Side-chain recognition between a minibinder and a Helicobacter STAS domain-containing protein

The surface covered by the binder on this STAS domain-containing protein from Helicobacter is largely helical. At one end, lysines and an arginine stand beside two tyrosines. Toward the other, the surface turns nonpolar, with leucines, a methionine and a phenylalanine carried on a loop. All structures and binding outcomes described here are computed predictions, and none comes from an experiment.

The target sequence, which may be one domain of the protein: MPNVFTMEGGIEDRRLSVVCTGQIRDYDEYKNFKSDLFELAETDEISHLKNKAFDVLEVKFIDSHPLPTCLIGFFLKLYERDKISVNLITNENKMLSFFIAMFLDEKLNVKLFL

The starting binder, 78 residues long: SMEEETEEFHSILLKIFAEKIKKVKSKGSSGEAKKKIKSKTKKLIKVALSLGVPISQAKNALSKYVSKDKFIKVLKEV

In silico complex, binder last:
């Protein structure tokens, strides 16, 4: 099925910065999100831990709420296991409020943008 | 895999919720404090279950902070 989201970005100074517009609605779109992210990171799923090109992942979400729980788990895994700083930036107050309610806004540096 | 990342989310979420309840418990043992602990625990159990956390996992992580009867009551609200 075609994705409703788009993703663009790249790596600069060991920071992978992406802009994701639209929702990630199901498991297939979650797999596509990861595939697109790993392509921008110049790595594959098998070796991403071996050849880390970045220490910081920044994702700007535009109209993406709600995120699927597997994607939230993916970000937490990057932070906890891979020691990658994760910054999630959103245009939606309800996404920020959701992460605050889960007490995850500080771990994933969730912020609202203008 | 999706199953692995979802399990990681559930595990971390429950650890965080348990720590938040533990912090409230450490602030006092008054009747007002005990009521607040029970109310917060019930709220956090409800949130965890609504996010797909398996009942057995939520029970194992959080049940010592709430009575069995209140845990069952929260399950009926989901």
């Amino acid at each position: 099925m075609p994705n409703v989201f788009t993703m663009e970005g790249g790596i600069e100074d060991r920071r992978l910065s992406v802009v994701c517009t639209g929702q990630i609605r199901d498991y297939d779109e979650y797999k596509n999100f990861k595939s697109d992210l790993f392509e921008l990171a110049e790595t594959d799923e098998i070796s991403h831990l071996k050849n880390k090109a970045f220490d910081v992942l920044e994702v700007k979400f535009i109209d993406s709420h709600p995120l699927p729980t597997c994607l939230i788990g993916f970000f937490l895994k990057l932070y906890e296991r891979d020691k990658i700083s994760v910054n999630l930036i959103t245009n939606e107050n309800k996404m920020l409020s959701f992460f605050i309610a889960m007490f995850l806004d500080e771990k994933l540096n969730v912020k609202l943008f203008l | 895999s999706m199953e692995e990342e979802t399990e990681e989310f559930h595990s971390i979420l429950l650890k965080i919720f348990a720590e938040k309840i533990k912090k409230v418990k450490s602030k006092g043992s008054s009747g007002e404090a005990k009521k607040k602990i029970k109310s917060k625990t019930k709220k956090l159990i409800k949130v965890a279950l609504s996010l797909g956390v398996p009942i057995s996992q939520a029970k194992n992580a959080l049940s010592k902070y709430v009575s069995k009867d209140k845990f069952i009551k929260v399950l009926k609200e989901v």

The binder's first helix supplies most of the interface. Its E4, E5 and E8 face the basic patch of target K34, K77 and R81, while its F9, I12, L13, I16, F17 and K20 follow the nonpolar stretch toward target M102 and F103. The second helix adds L44 and L51. Every substitution is in the binder, and each mutant is made from the running best and compared with it.

E5S+T6E underperforms the starting design in silico by a wide margin. Binder E5 forms salt bridges with target K34 and K77 and lies against C70, G73 and F74, whereas binder T6 only grazes the target. The mutant cannot be placed reliably. Loss of the charge at position 5 is a plausible cause, which an acid next door apparently does not offset.

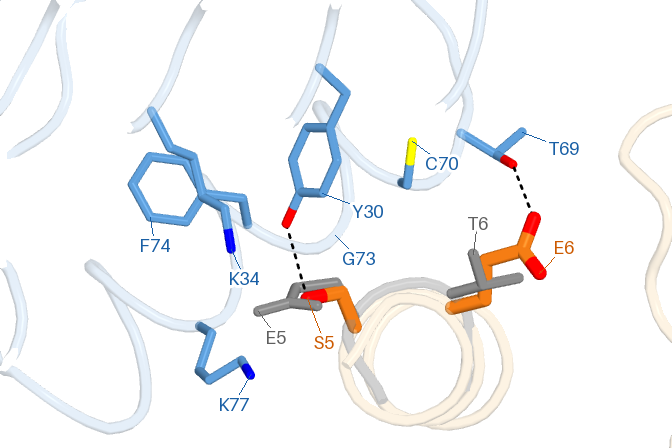
E5S+T6E is shown with the old side chains in gray, the new ones in orange and target residues, including K34, C70 and K77, in blue. The close-ups each come from a single predicted structure, whose polar contacts are dashed; the text goes by what most predictions agree on, which may be fewer bonds.

With E5R+K20E, predicted affinity decreases. Both substitutions reverse a charge, one facing the target lysines and one resting against target F103. No dependable bound structure emerges, so repulsion between the new arginine and those lysines remains an inference.

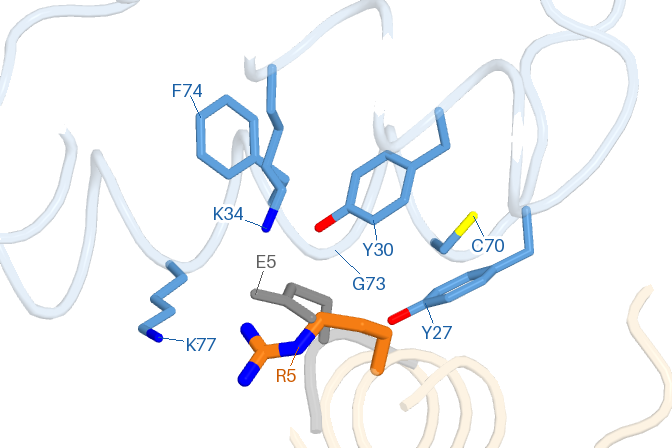
E5R is shown with target Y30, K34 and K77.

The predicted effect of E5W+K20H is strongly negative. Tryptophan is bulky and cannot replace the salt bridges of binder E5, and histidine alters the side chain that meets target F103. The binding geometry is again uncertain, and the two effects cannot be separated.

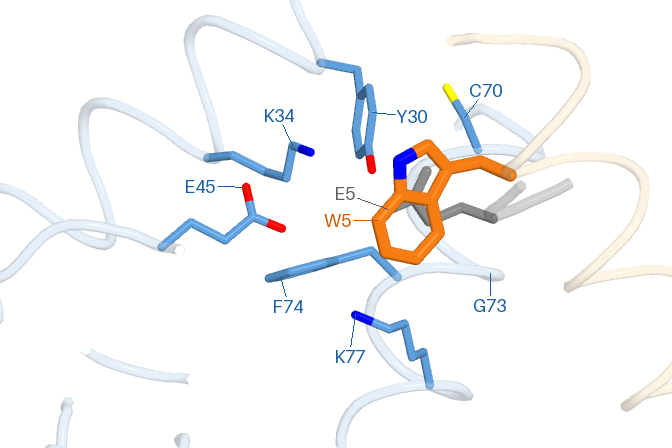
E5W is shown with target K34, F74 and K77.

Computed binding goes down with M2W. The binder's methionine, near the start of the first helix, nestles against target Y27 and C70. A rigid indole may fit there less easily than a flexible chain, though there is no trustworthy model of the complex to confirm it.

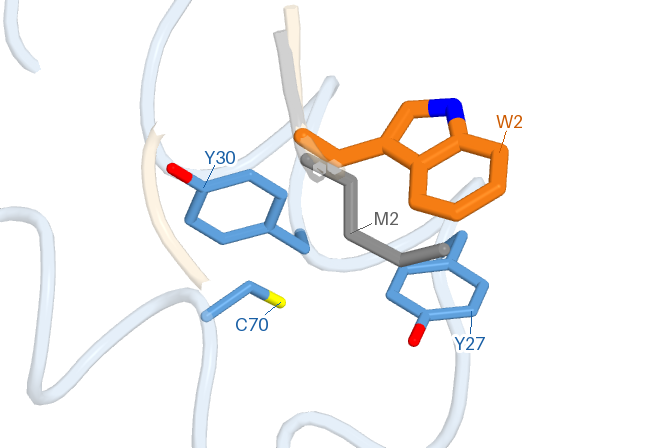
M2W is shown with target Y27, Y30 and C70.

E5D outperforms the starting design in silico and becomes the running best. Aspartate keeps the salt bridges to target K34 and K77, gives up contact with G73 and adds a hydrogen bond to Y30. Binder M2 now touches that tyrosine too. The shorter acid appears to hold its carboxylate where it can serve the lysines and the tyrosine at once.

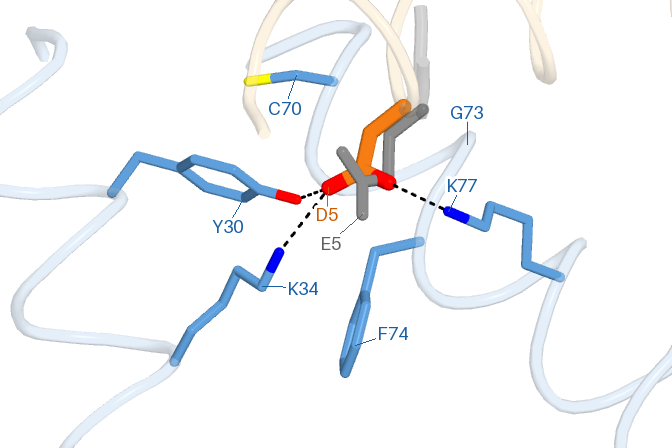
E5D is shown with target Y30, K34 and K77.

D5E+L51P is far inferior by the score. It restores the less favored glutamate and puts proline in the second helix, where binder L51 meets target F98 and M102. The mutant finds no well-defined position on the target. Since glutamate allows one in the starting design, disruption of the helix by proline probably contributes.

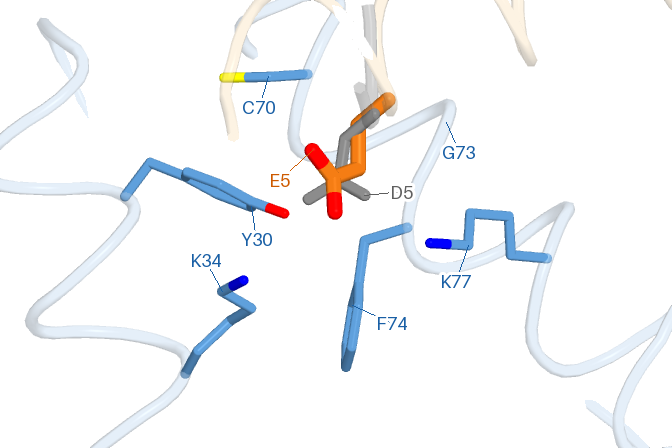
D5E is shown with target Y30, K34 and K77.

Predicted affinity increases greatly with K43R+L51T, and both substitutions are carried forward. Binder K43 has no lasting contact, but arginine lies against target A101 and F103 and hydrogen-bonds to the backbone of I100 and A101. A guanidinium group is well suited to the exposed carbonyls near a helix end. The smaller binder T51 keeps target F98 and trades M102 for T69, while binder F9 gains target L104. The new hydrogen bonds are an attractive explanation, but either substitution may contribute.

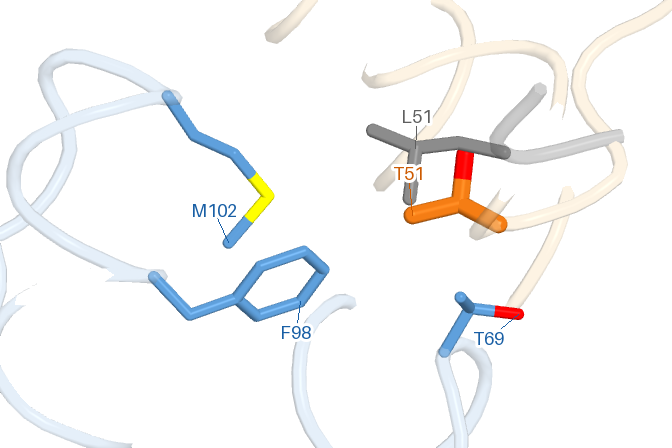
L51T is shown with target T69, F98 and M102.

With E8D+V47Y, computed binding goes down sharply. Binder D8 forms salt bridges with target K77 and R81, where E8 pairs only with R81, and binder Y47 meets target M102 as valine does. Elsewhere the first helix seems to shift: despite some new contacts, binder M2 loses target Y30 and C70, and binder D5 loses target F74. The shorter acid or the larger ring might unsettle the fit, but the local contacts do not explain so large a loss.

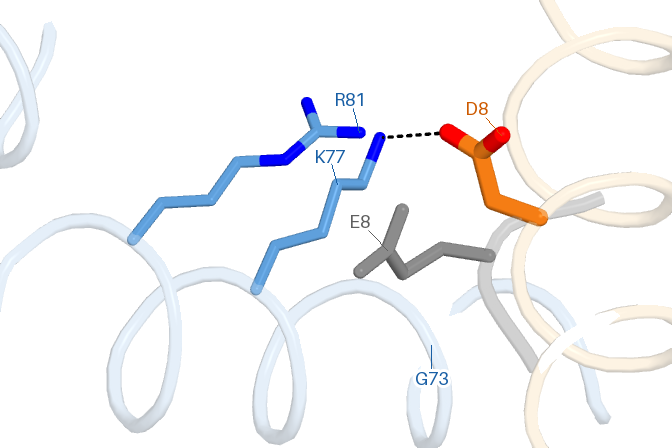
E8D is shown with target G73, K77 and R81.

K20T underperforms in silico. Threonine still touches target F103, so the contacts offer no clear reason. Lysine's long aliphatic stem may cover the ring better, and it also suits a helix better than a β-branched residue does.

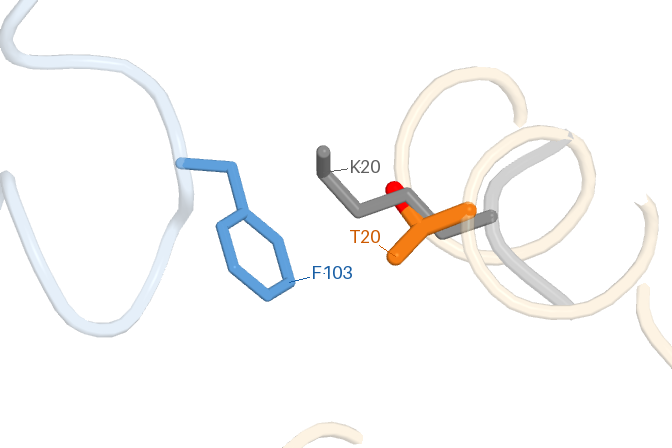
K20T is shown with target F103.

For F9Y+K20Q, the predicted effect is large and negative. Binder Y9 retains target T69, I72 and M102 and exchanges L104 for L76, while binder Q20 stays against target F103. Binder R43 loses its hydrogen bond to target I100. Burying a hydroxyl among mostly nonpolar residues is likely to be costly, although removing the lysine may also matter.

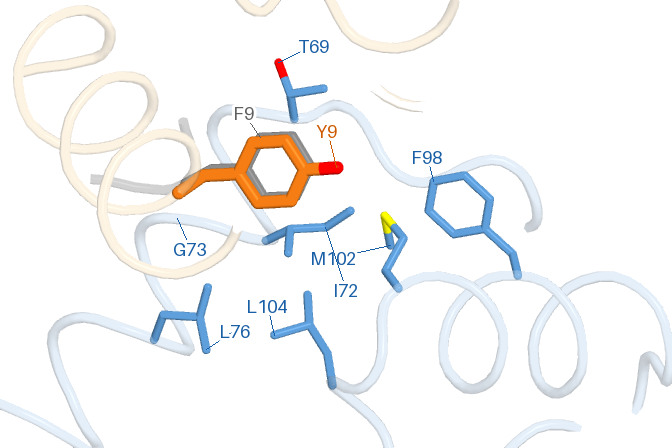
F9Y is shown with target T69, I72, L76, M102 and L104.

K20G+R43L is inferior by the score. Glycine has no side chain to lay against target F103. Leucine preserves the arginine's contact with target A101 and F103, but its side chain cannot donate hydrogen bonds. Either loss could loosen the hold on this end of the site.

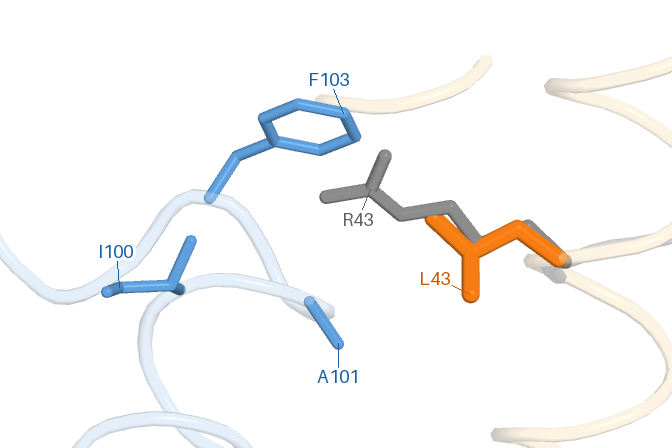
R43L is shown with target I100, A101 and F103.

Computed binding goes up with E8I+K40L, which becomes the running best. Isoleucine gives up the salt bridge to target R81 but lies along K77 and R81, whose stems are hydrocarbon. Binder L40 reaches target F103, which the lysine does not steadily engage. Binder E4 picks up a salt bridge to target R81, binder S1 gains a backbone hydrogen bond to target Y30, and binder D5 meets target G73. Added nonpolar contact at either substituted position may underlie the gain.

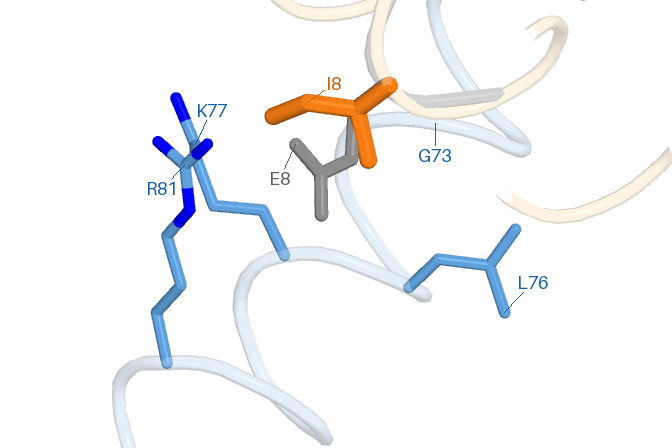
E8I is shown with target L76, K77 and R81.

I12V leaves predicted affinity essentially unchanged, and isoleucine is retained. Both side chains touch target L76, with valine contacting K107 in place of E80. The position seems to tolerate a slightly smaller aliphatic group.

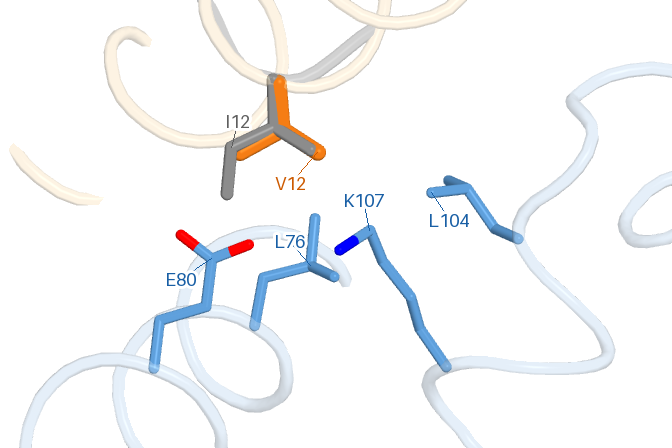
I12V is shown with target L76, E80 and K107.

E4S+I8P underperforms the running best in silico. Serine drops the salt bridge to target R81, and proline touches target G73 instead of K77 and R81. Binder S1 and M2 also lose contacts around target Y30, consistent with proline distorting the start of the helix, though the missing charge may share the blame.

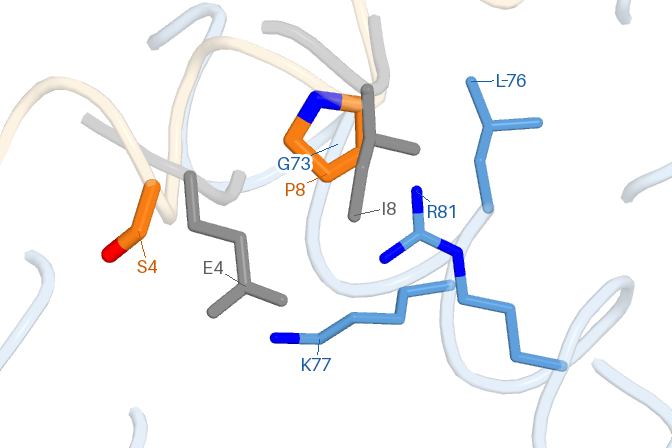
E4S+I8P is shown with target G73, K77 and R81.

Predicted affinity decreases steeply with D5Q+R43K. Glutamine finds a hydrogen bond to the backbone of target F74 but forfeits the one to Y30 and the salt bridges to K34 and K77. Lysine remains against target A101 and F103 without the arginine's hydrogen bonds. Polar anchors thus disappear at both ends of the interface, which probably accounts for the size of the loss.

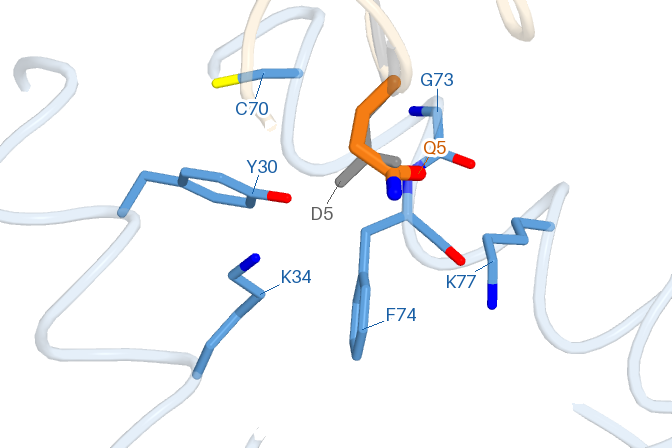
D5Q is shown with target Y30, K34, F74 and K77.

By the score, L13E+R43F is greatly inferior. Binder L13 rests on target M102, and its replacement brings a carboxylate against M102 and L104, where shedding water is likely to be expensive. Binder F43 keeps none of the arginine's contacts. Binder F17 and V47 also part from target M102 and A101, respectively, suggesting a wider loosening.

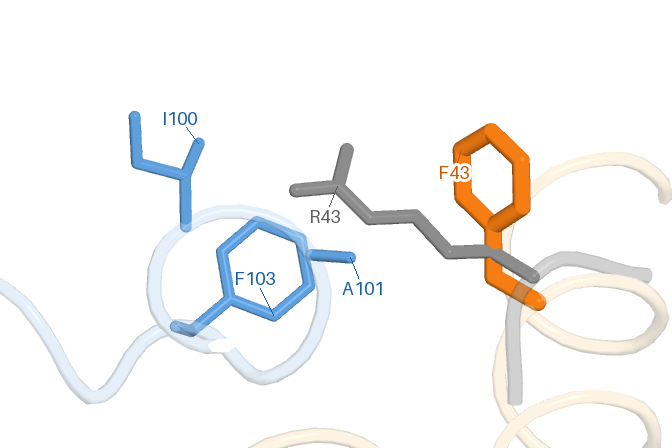
R43F is shown with target I100, A101 and F103.

The predicted effect of E4L+I16V is about neutral, and neither substitution is kept. Leucine loses the salt bridge to target R81, valine holds target F103 but not K107, and binder S1 loses its hydrogen bond to target Y30. These interactions appear dispensable, unless opposing effects cancel.

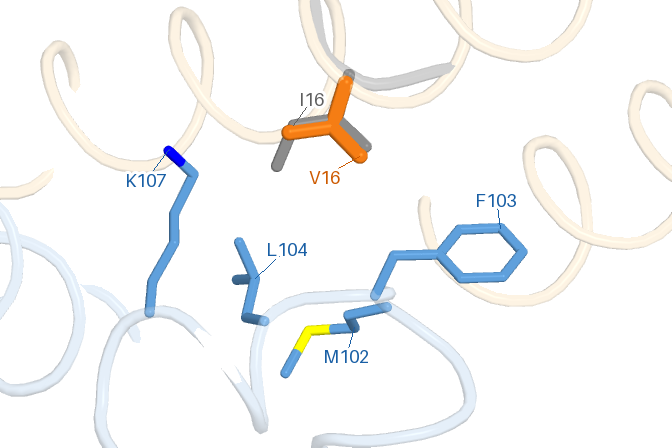
I16V is shown with target F103, L104 and K107.

With I8W+I16W, computed binding goes down. Both tryptophans keep the isoleucines' partners, with binder W8 adding target G73 and E80 and binder W16 adding a hydrogen bond to the backbone of target F103. However, binder D5 loses target G73, and binder V47 loses target A101. The large rings may win their contacts at the expense of the fit elsewhere.

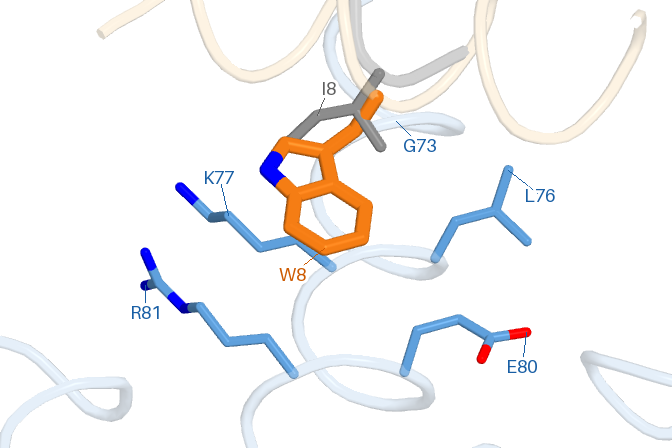
I8W is shown with target G73, K77, E80 and R81.

The best design of the series carries E5D+E8I+K40L+K43R+L51T. It is far superior to the starting design by the score, and its interface is predicted with confidence.

Its sequence: SMEEDTEIFHSILLKIFAEKIKKVKSKGSSGEAKKKIKSLTKRLIKVALSTGVPISQAKNALSKYVSKDKFIKVLKEV

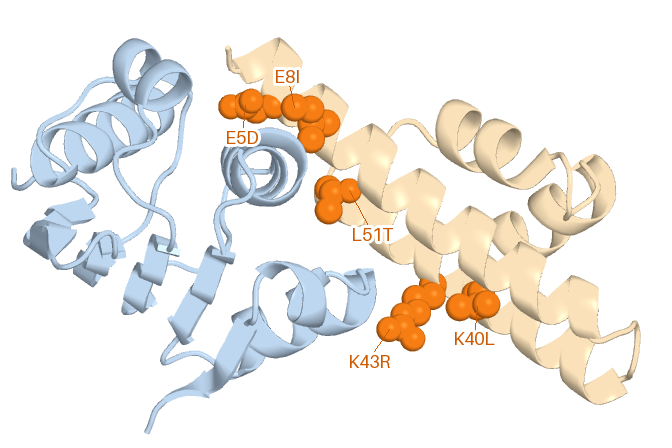
The final complex is shown with the target in pale blue, the binder in pale orange and the side chains that differ from the start as orange spheres.

The predictions favor a binder with a polar anchor at each end of a nonpolar core. At binder position 5 they favor aspartate, which joins target Y30, K34 and K77 and is the only gain traced to a single substitution. At position 43 they favor arginine, the only residue tried that hydrogen-bonds to the backbone of target I100 and A101, although it is always varied alongside another position. Between these anchors, binder F9, L13, F17 and V47 cover target M102, while binder K20 and L40 flank target F103. The favored design also has flexible methionine at position 2, isoleucine at position 8 against the stems of the target's basic residues, and threonine at position 51. Binder positions 4, 12 and 16 appear more forgiving.

The predictions argue against removing the acid at position 5, replacing the lysine at position 20, bringing polar groups into the core at positions 9 and 13, or placing proline in either helix. Mutants that introduce large aromatic side chains at the interface also fare worse, even when the new rings touch more of the target.